Student: What are we starting with?

The target, a HEPN domain-containing protein from Selenomonas: MKQGSRFMNDKRKKLPEMETLRDIAERNLQAAENILRNYPNDDGMLNIVGYHLQQCIELALKHVLETHAVKYPRTHDIDDLLDLLPEACADDFTSVAQYARIISQLESRTRYIKGYRVKLETIKDVLVVAQLTMRRL

The binder, a nanobody: EVQLQESGGGLVQAGGSLRLSCAASGSISSSDSMGWYRQAPGKQREVVAVILSNGNTLYVDSVKGRFTISRDNAKNTVYLQMNSLKPEDTAVYYCNVPWSTLGGDGEWGKGTLVTVSS

In silico complex, binder last:
């Protein structure tokens, strides 16, 4: 659970926000979960779920790269980020690697390809991958 | 609403085996992903194994090669075969859909206790 801001009576001063890419990844996972829960039979909303799942996994990988002081390009491609992982942690993300093309397509195709529909089964599998990824962080 | 009932736990000596069962009822699809989780005293609940809708399986590193998750869709039942048990496997074991927090009331069951003695 990420910490919200705490209000103090006579000490309400600007506090540094400590939100990390890990925290932002978690918000995207929560968004995906909430949308899927409320709209499981809406194909258009499933595309939105897919987008947030890709964002979750992308940001989680970027968080890992930052933790290891590895620079990365501005990219949405999951394979590009996986290629940058240190050998010591690459095995932790085997499930992401198995789905990397599908996850990358969830960002690129849901935004730009008219008529694209992601299958519910794909969404459920990628949701599991995202959940497991966040638990390893 | 999905109801999940875990069974098959017990006391076993290190090196032994147990097979856990998870009977699902309600409106669970035979193609849904299913998982086994465990919680040791004083620790957070952790994933143990997941079987995905396409049949692929995922395991936490500490159980790879020792535990096997499987599913019988006709019986709507998921199994966890636990071999070469170690004292650190002692925990209450739960089954659930991986997205159970999404259902709001998709609550954890009572679980089944596995105790592995040295």
């Amino acid at each position: 659970m990420k910490q919200g801001s705490r209000f103090m009576n006579d000490k309400r001063k600007k506090l540094p926000e400590m939100e990390t890419l890990r925290d932002i990844a978690e918000r995207n996972l929560q968004a995906a979960e909430n949308i899927l829960r409320n709209y499981p039979n809406d194909d258009g909303m499933l595309n939105i779920v897919g987008y947030h799942l890709q964002q979750c996994i992308e940001l989680a990988l970027k968080h890992v790269l930052e933790t290891h002081a590895v620079k990365y390009p501005r990219t949405h491609d999951i394979d590009d980020l996986l290629d940058l992982l240190p050998e010591a942690c690459a095995d932790d993300f085997t499930s992401v690697a198995q789905y990397a093309r599908i996850i990358s397509q969830l960002e690129s195709r849901t935004r730009y390809i008219k008529g694209y529909r992601v299958k519910l089964e794909t969404i459920k599998d990628v949701l599991v991958v995202a959940q497991l990824t966040m638990r390893r962080l | 609403e999905v109801q999940l009932q875990e069974s098959g736990g017990g006391l076993v000596q290190a090196g032994g085996s147990l097979r856990l069962s998870c009977a699902a009822s309600g409106s669970i699809s035979s193609s849904d992903s299913m998982g086994w989780y465990r919680q040791a005293p004083g620790k957070q609940r952790e994933v143990v194994a997941v079987i995905l809708s396409n049949g692929n399986t995922l395991y936490v590193d500490s159980v790879k090669g020792r535990f096997t998750i499987s599913r019988d869709n006709a019986k709507n039942t998921v199994y966890l075969q636990m071999n070469s048990l170690k004292p650190e496997d002692t925990a209450v074991y739960y089954c659930n859909v991986p997205w159970s927090t999404l259902g709001g009331d998709g609550e954890w069951g009572k679980g089944t206790l596995v105790t592995v003695s040295s």

Tutor: Numbering runs sequentially along each chain. The nanobody sits against target helices, with its V50, L52 and P98 gathered around target V128. Binder S53 and N54 hydrogen-bond to target D125 and Y99 respectively, and binder D32 forms a salt bridge with target K124. Every structure and outcome here is a computer prediction, not a measurement.

Student: Binder S33, in CDR1, grazes target K124, D125 and V128. Which binds more tightly, S33L or the starting baseline?

Tutor: The baseline, by prediction. The variant has no reliable pose, perhaps because leucine crowds this spot.

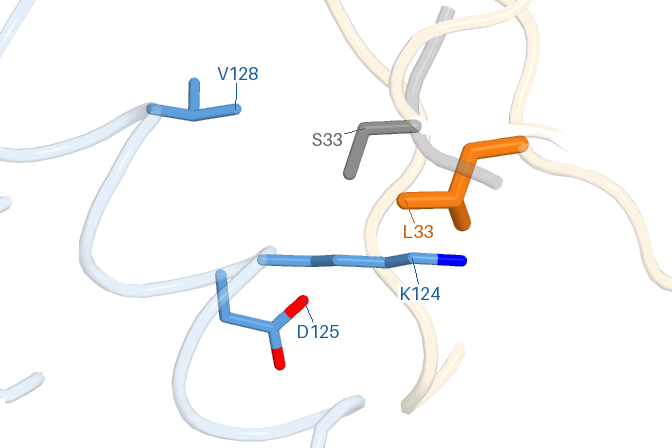
S33L near target K124, D125 and V128, with the old side chain gray, the new one orange and target residues blue. Each close-up shows one of several predicted models, with close polar atoms joined by dashes; only those that persist from model to model count as bonds in the text.

Student: Binder P98, in CDR3, rests on target V128. Is P98R likely to be stickier?

Tutor: No, it is predicted to be less sticky, with no convincing placement. A long, charged side chain probably suits that hydrophobic contact poorly.

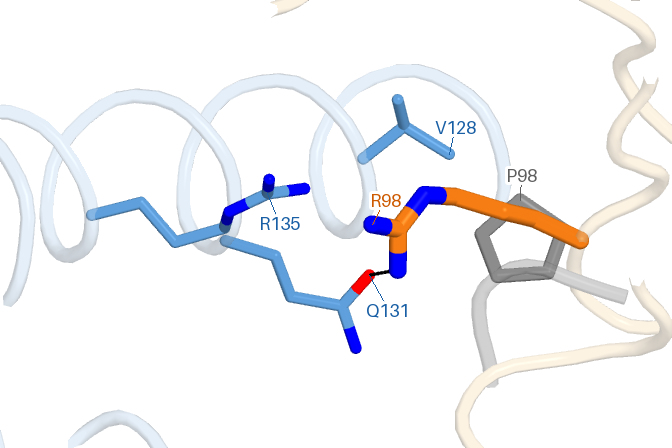
P98R near target V128, Q131 and R135.

Student: In CDR3, T101 has no lasting contact, while L102 lies against target E33 and L127. Is T101S with L102S an upgrade?

Tutor: It is predicted to be a sideways move. Neither serine keeps hold of the target, so the leucine's packing seems dispensable here.

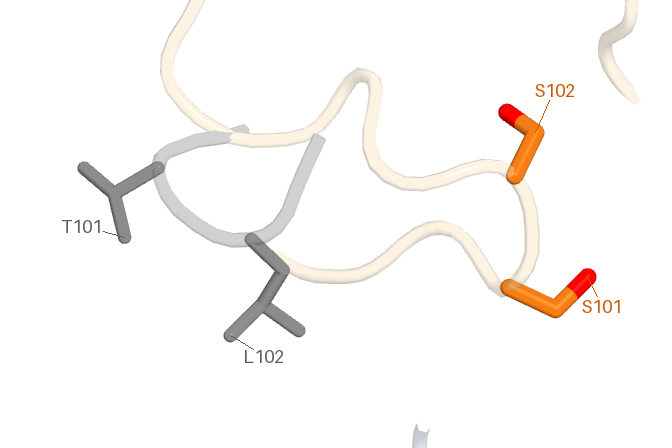
T101S and L102S, with the old binder laid onto the new pose.

Student: What would you expect from S33P with P98I, where both old residues reach target V128?

Tutor: Expect stronger binding; this becomes the baseline. P33 nestles against target K124 and V128, and I98 keeps the V128 contact, though binder V47 leaves target L132. Closer nonpolar packing may explain it, but neither mutation can take sole credit.

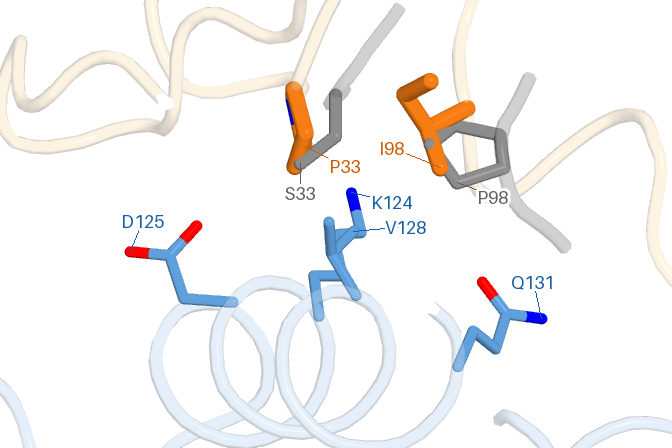
S33P and P98I near target K124, D125, V128 and Q131.

Student: Say we make P33Y and L102Q, replacing the proline on target K124 and V128 and the leucine on target E33, L127 and Q131. Gain, loss or no change?

Tutor: A large predicted loss, without a dependable pose. Tyrosine may be too bulky at 33, as leucine seemed to be, though the glutamine could contribute.

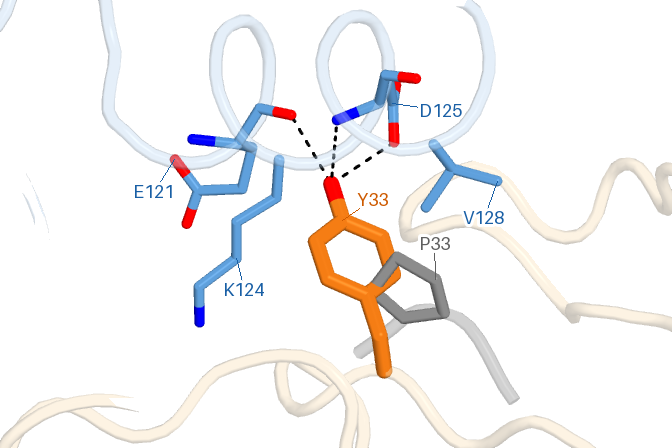
P33Y near target E121, K124, D125 and V128.

Student: P33S with D105N replaces that proline and a CDR3 aspartate that brushes target R37. Should I worry about binding?

Tutor: Yes, it is predicted to worsen. S33 hydrogen-bonds to target D125, while N105 makes no stable contact. The new bond may not repay the proline's packing, but removing a negative charge near arginine could also matter.

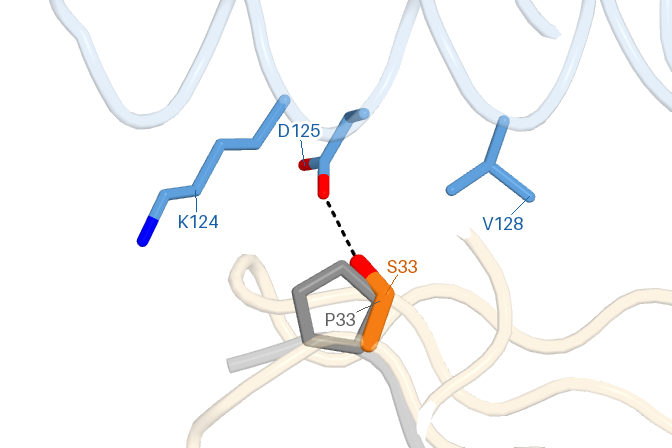
P33S near target K124, D125 and V128.

Student: L52, in CDR2, lies against target Y99, D125 and V128. Which binds more tightly, L52P or the baseline?

Tutor: The baseline is predicted to, by far. The variant finds no reliable pose. Proline lacks leucine's reach and may also distort the loop.

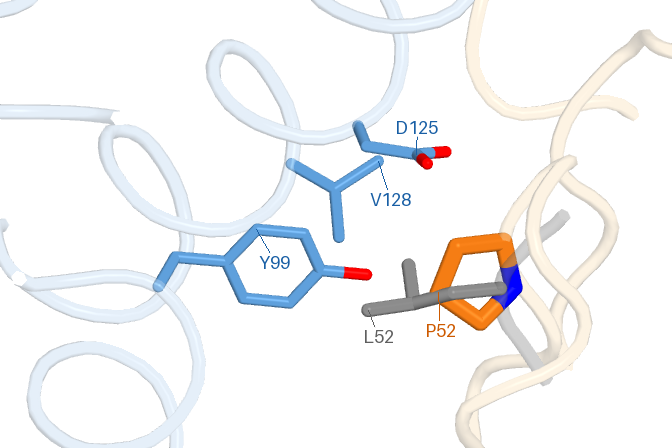
L52P near target Y99, D125 and V128.

Student: CDR2's L58 touches target S95 and L132, and the backbone of CDR3's G103 hydrogen-bonds to target R37. Would L58D with G103L be stickier?

Tutor: Yes, likely stickier, and both carry forward. D58 keeps touching L132, hydrogen-bonds to S95 and forms a salt bridge with target R136. L103 only skims target L36, R37 and P40. Elsewhere, binder N56 and W99 gain contact with target Q98 and L120 respectively, while L52 loses target D125. The salt bridge is a plausible cause, though the mutations arrive together.

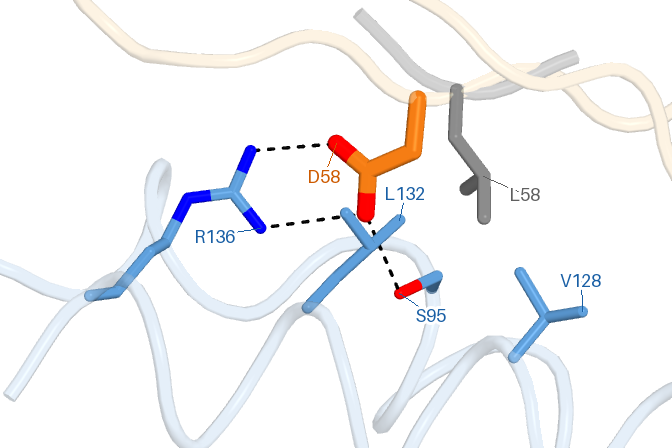
L58D near target S95, V128, L132 and R136.

Student: Is D58L an upgrade? It replaces the aspartate on target S95, L132 and R136, and keeps binder L103.

Tutor: No, a predicted downgrade. Leucine still touches S95 and L132, but the hydrogen bond and salt bridge vanish, and binder N56 loses target Q98. This isolates position 58, where polar pairing seems worth more than hydrophobic packing alone.

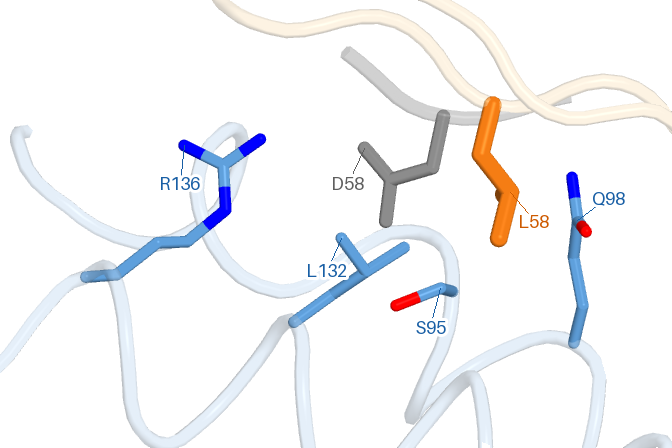
D58L near target S95, Q98, L132 and R136.

Student: Binder L102 now contacts target E33, L36 and L127. What would you expect from L102V?

Tutor: Expect stronger binding, so valine joins the baseline. It keeps E33 and L127 and adds a backbone hydrogen bond to target R37, while binder W99 picks up target I123. The shorter side chain may let the loop settle closer, although size alone cannot explain it, given the earlier serine variant.

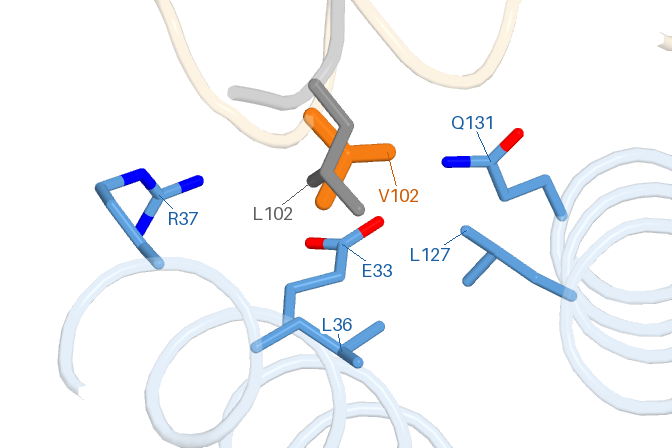
L102V near target E33, L36, R37, L127 and Q131.

Student: Say we make L52A, trimming the leucine on target Y99, D125 and V128. Gain, loss or no change?

Tutor: A large predicted loss, with no trustworthy pose. Alanine is gentle on most backbones, so the missing leucine side chain probably matters in itself.

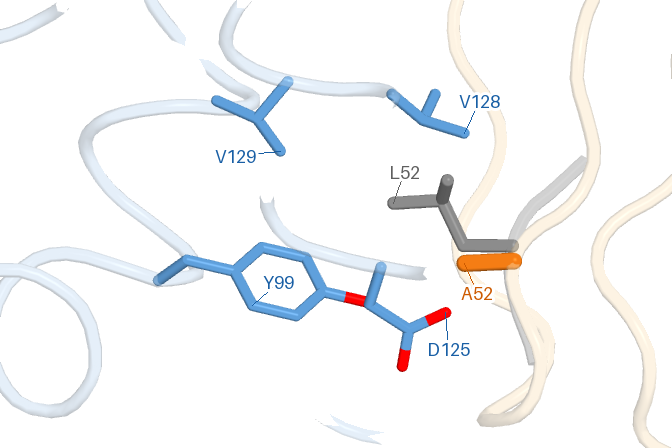
L52A near target Y99, D125, V128 and V129.

Student: L52H with V102H replaces that leucine and the valine on target E33, R37 and L127. Should I worry?

Tutor: Yes, predicted binding is far worse, and no clear pose emerges. A polar ring may be a poor substitute for leucine at 52, though H102 could share the blame.

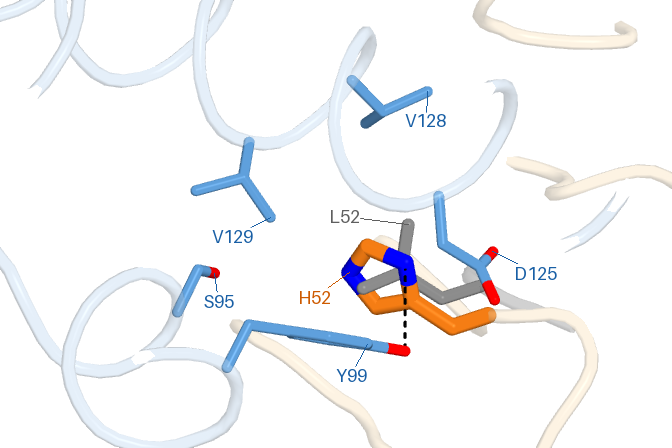
L52H near target S95, Y99, D125, V128 and V129.

Student: CDR3's W99 spreads across target L36, L120, I123, K124 and L127. Which binds more tightly, W99I or the baseline?

Tutor: The W99I variant is predicted to, and becomes the baseline. I99 touches only K124, and binder V102 loses target L127, but binder D61 gains a salt bridge with target R136. The local contacts don't explain the gain; perhaps removing the large ring lets the whole nanobody sit better.

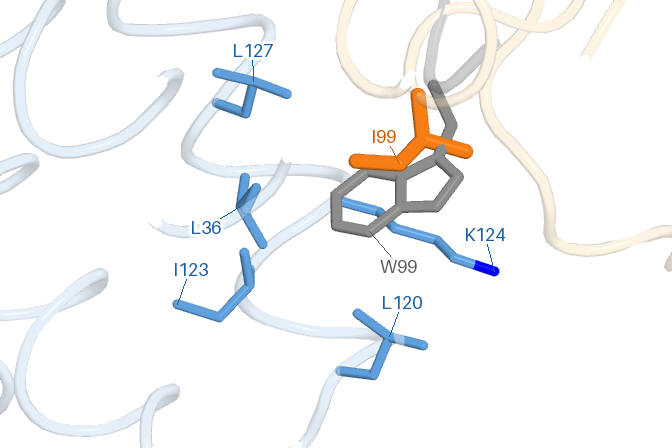
W99I near target L36, L120, I123, K124 and L127.

Student: Binder I98 rests on target V128, and I99 on target K124. Would I98S with I99W be stickier?

Tutor: No, it is predicted to be far less sticky. Both retain those partners, and binder D58 engages target S95 further, but binder V50 loses target L132. Tryptophan was already less favored; the size of the drop suggests serine also covers V128 poorly.

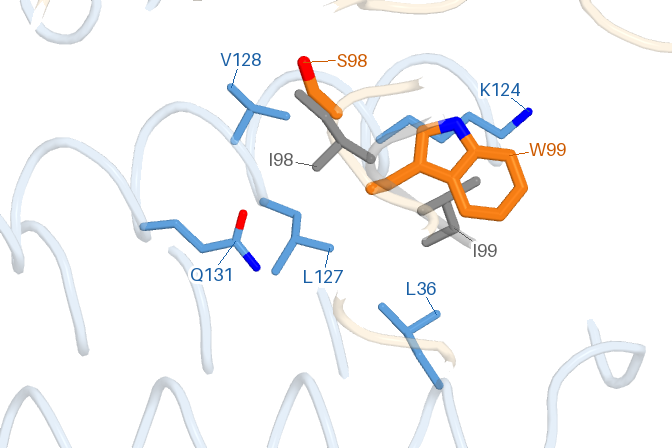
I98S and I99W near target L36, K124, L127, V128 and Q131.

Student: CDR2's N56 hydrogen-bonds to target Q98. Is N56F an upgrade when paired with I99W, replacing the isoleucine on target K124?

Tutor: No, a predicted downgrade. F56 lies against target T94, S95 and Q98, and W99 regains its broad patch. However, binder L52 loses target D125, and binder D61 loses its bridge to target R136. Tryptophan is the likelier cause.

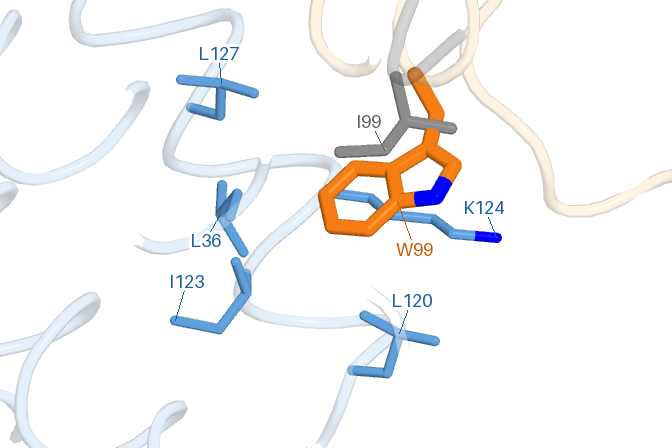
I99W near target L36, L120, I123, K124 and L127.

Student: What would you expect from N56F alone, replacing the asparagine bonded to target Q98?

Tutor: Expect roughly unchanged binding, so N56 stays. F56 makes the same contacts, and binder L52 again loses target D125. Packing apparently offsets the missing hydrogen bond, which points to I99W for the previous drop.

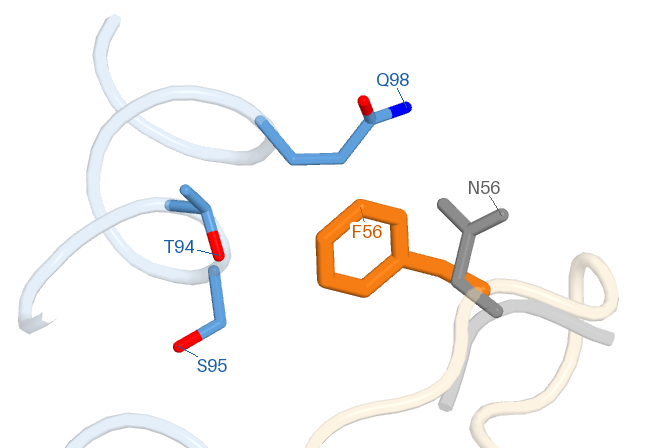
N56F near target T94, S95 and Q98.

Student: Say we combine N54S and I99W, where CDR2's N54 hydrogen-bonds to target Y99 and binder I99 touches target K124. Gain, loss or no change?

Tutor: A predicted loss. S54 preserves the hydrogen bond, W99 recovers its wide contact, and binder V102 regains target L127. Tryptophan again seems responsible despite its extra packing, though serine's effect is not isolated.

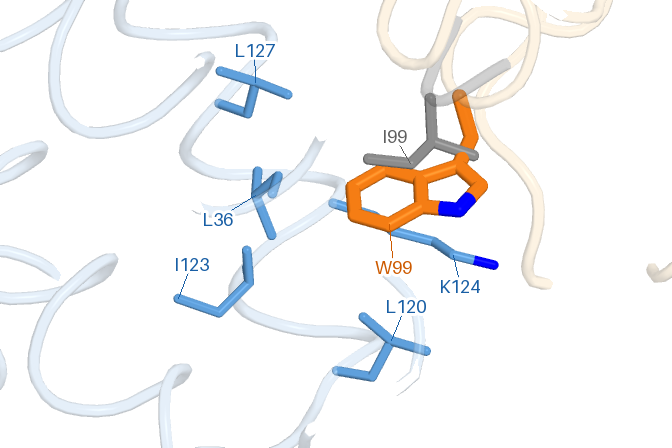
I99W near target L36, L120, I123, K124 and L127.

Student: Which design comes out best overall?

Tutor: The one carrying S33P, L58D, P98I, W99I, L102V and G103L. It is predicted to bind far better than the start, with a confidently modelled interface.

Its sequence: EVQLQESGGGLVQAGGSLRLSCAASGSISSSDPMGWYRQAPGKQREVVAVILSNGNTDYVDSVKGRFTISRDNAKNTVYLQMNSLKPEDTAVYYCNVIISTVLGDGEWGKGTLVTVSS

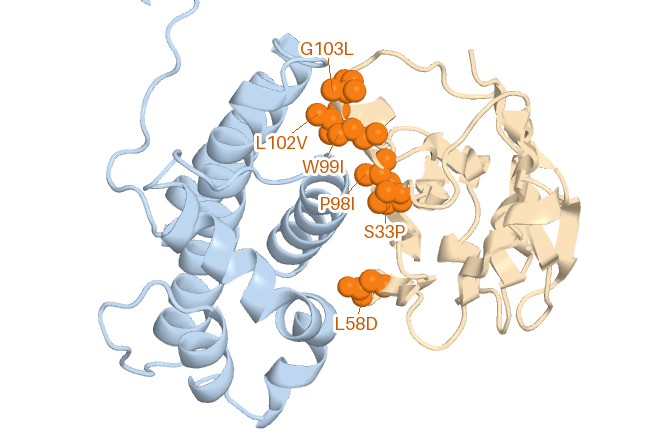
The final complex, with the target pale blue, the binder pale orange and side chains that differ from the start as orange spheres.

Student: So what does this target want from a binder?

Tutor: The predictions favor a snug nonpolar cluster around target V128: binder L52 above all, with V50, a compact P33 and a hydrophobic I98. Around it they favor polar partners, especially binder D58 for target S95 and R136. Binder D32 with target K124, S53 with target D125 and N54 with target Y99 also persist, though their individual worth is untested. In CDR3, they prefer the smaller branched residues I99 and V102, while binder position 56 accepts asparagine or phenylalanine.

They argue against replacing binder L52, adding bulk at 33, placing arginine or probably serine at 98, and removing the aspartate at 58. They also disfavor tryptophan at 99, even though it can touch more of the target.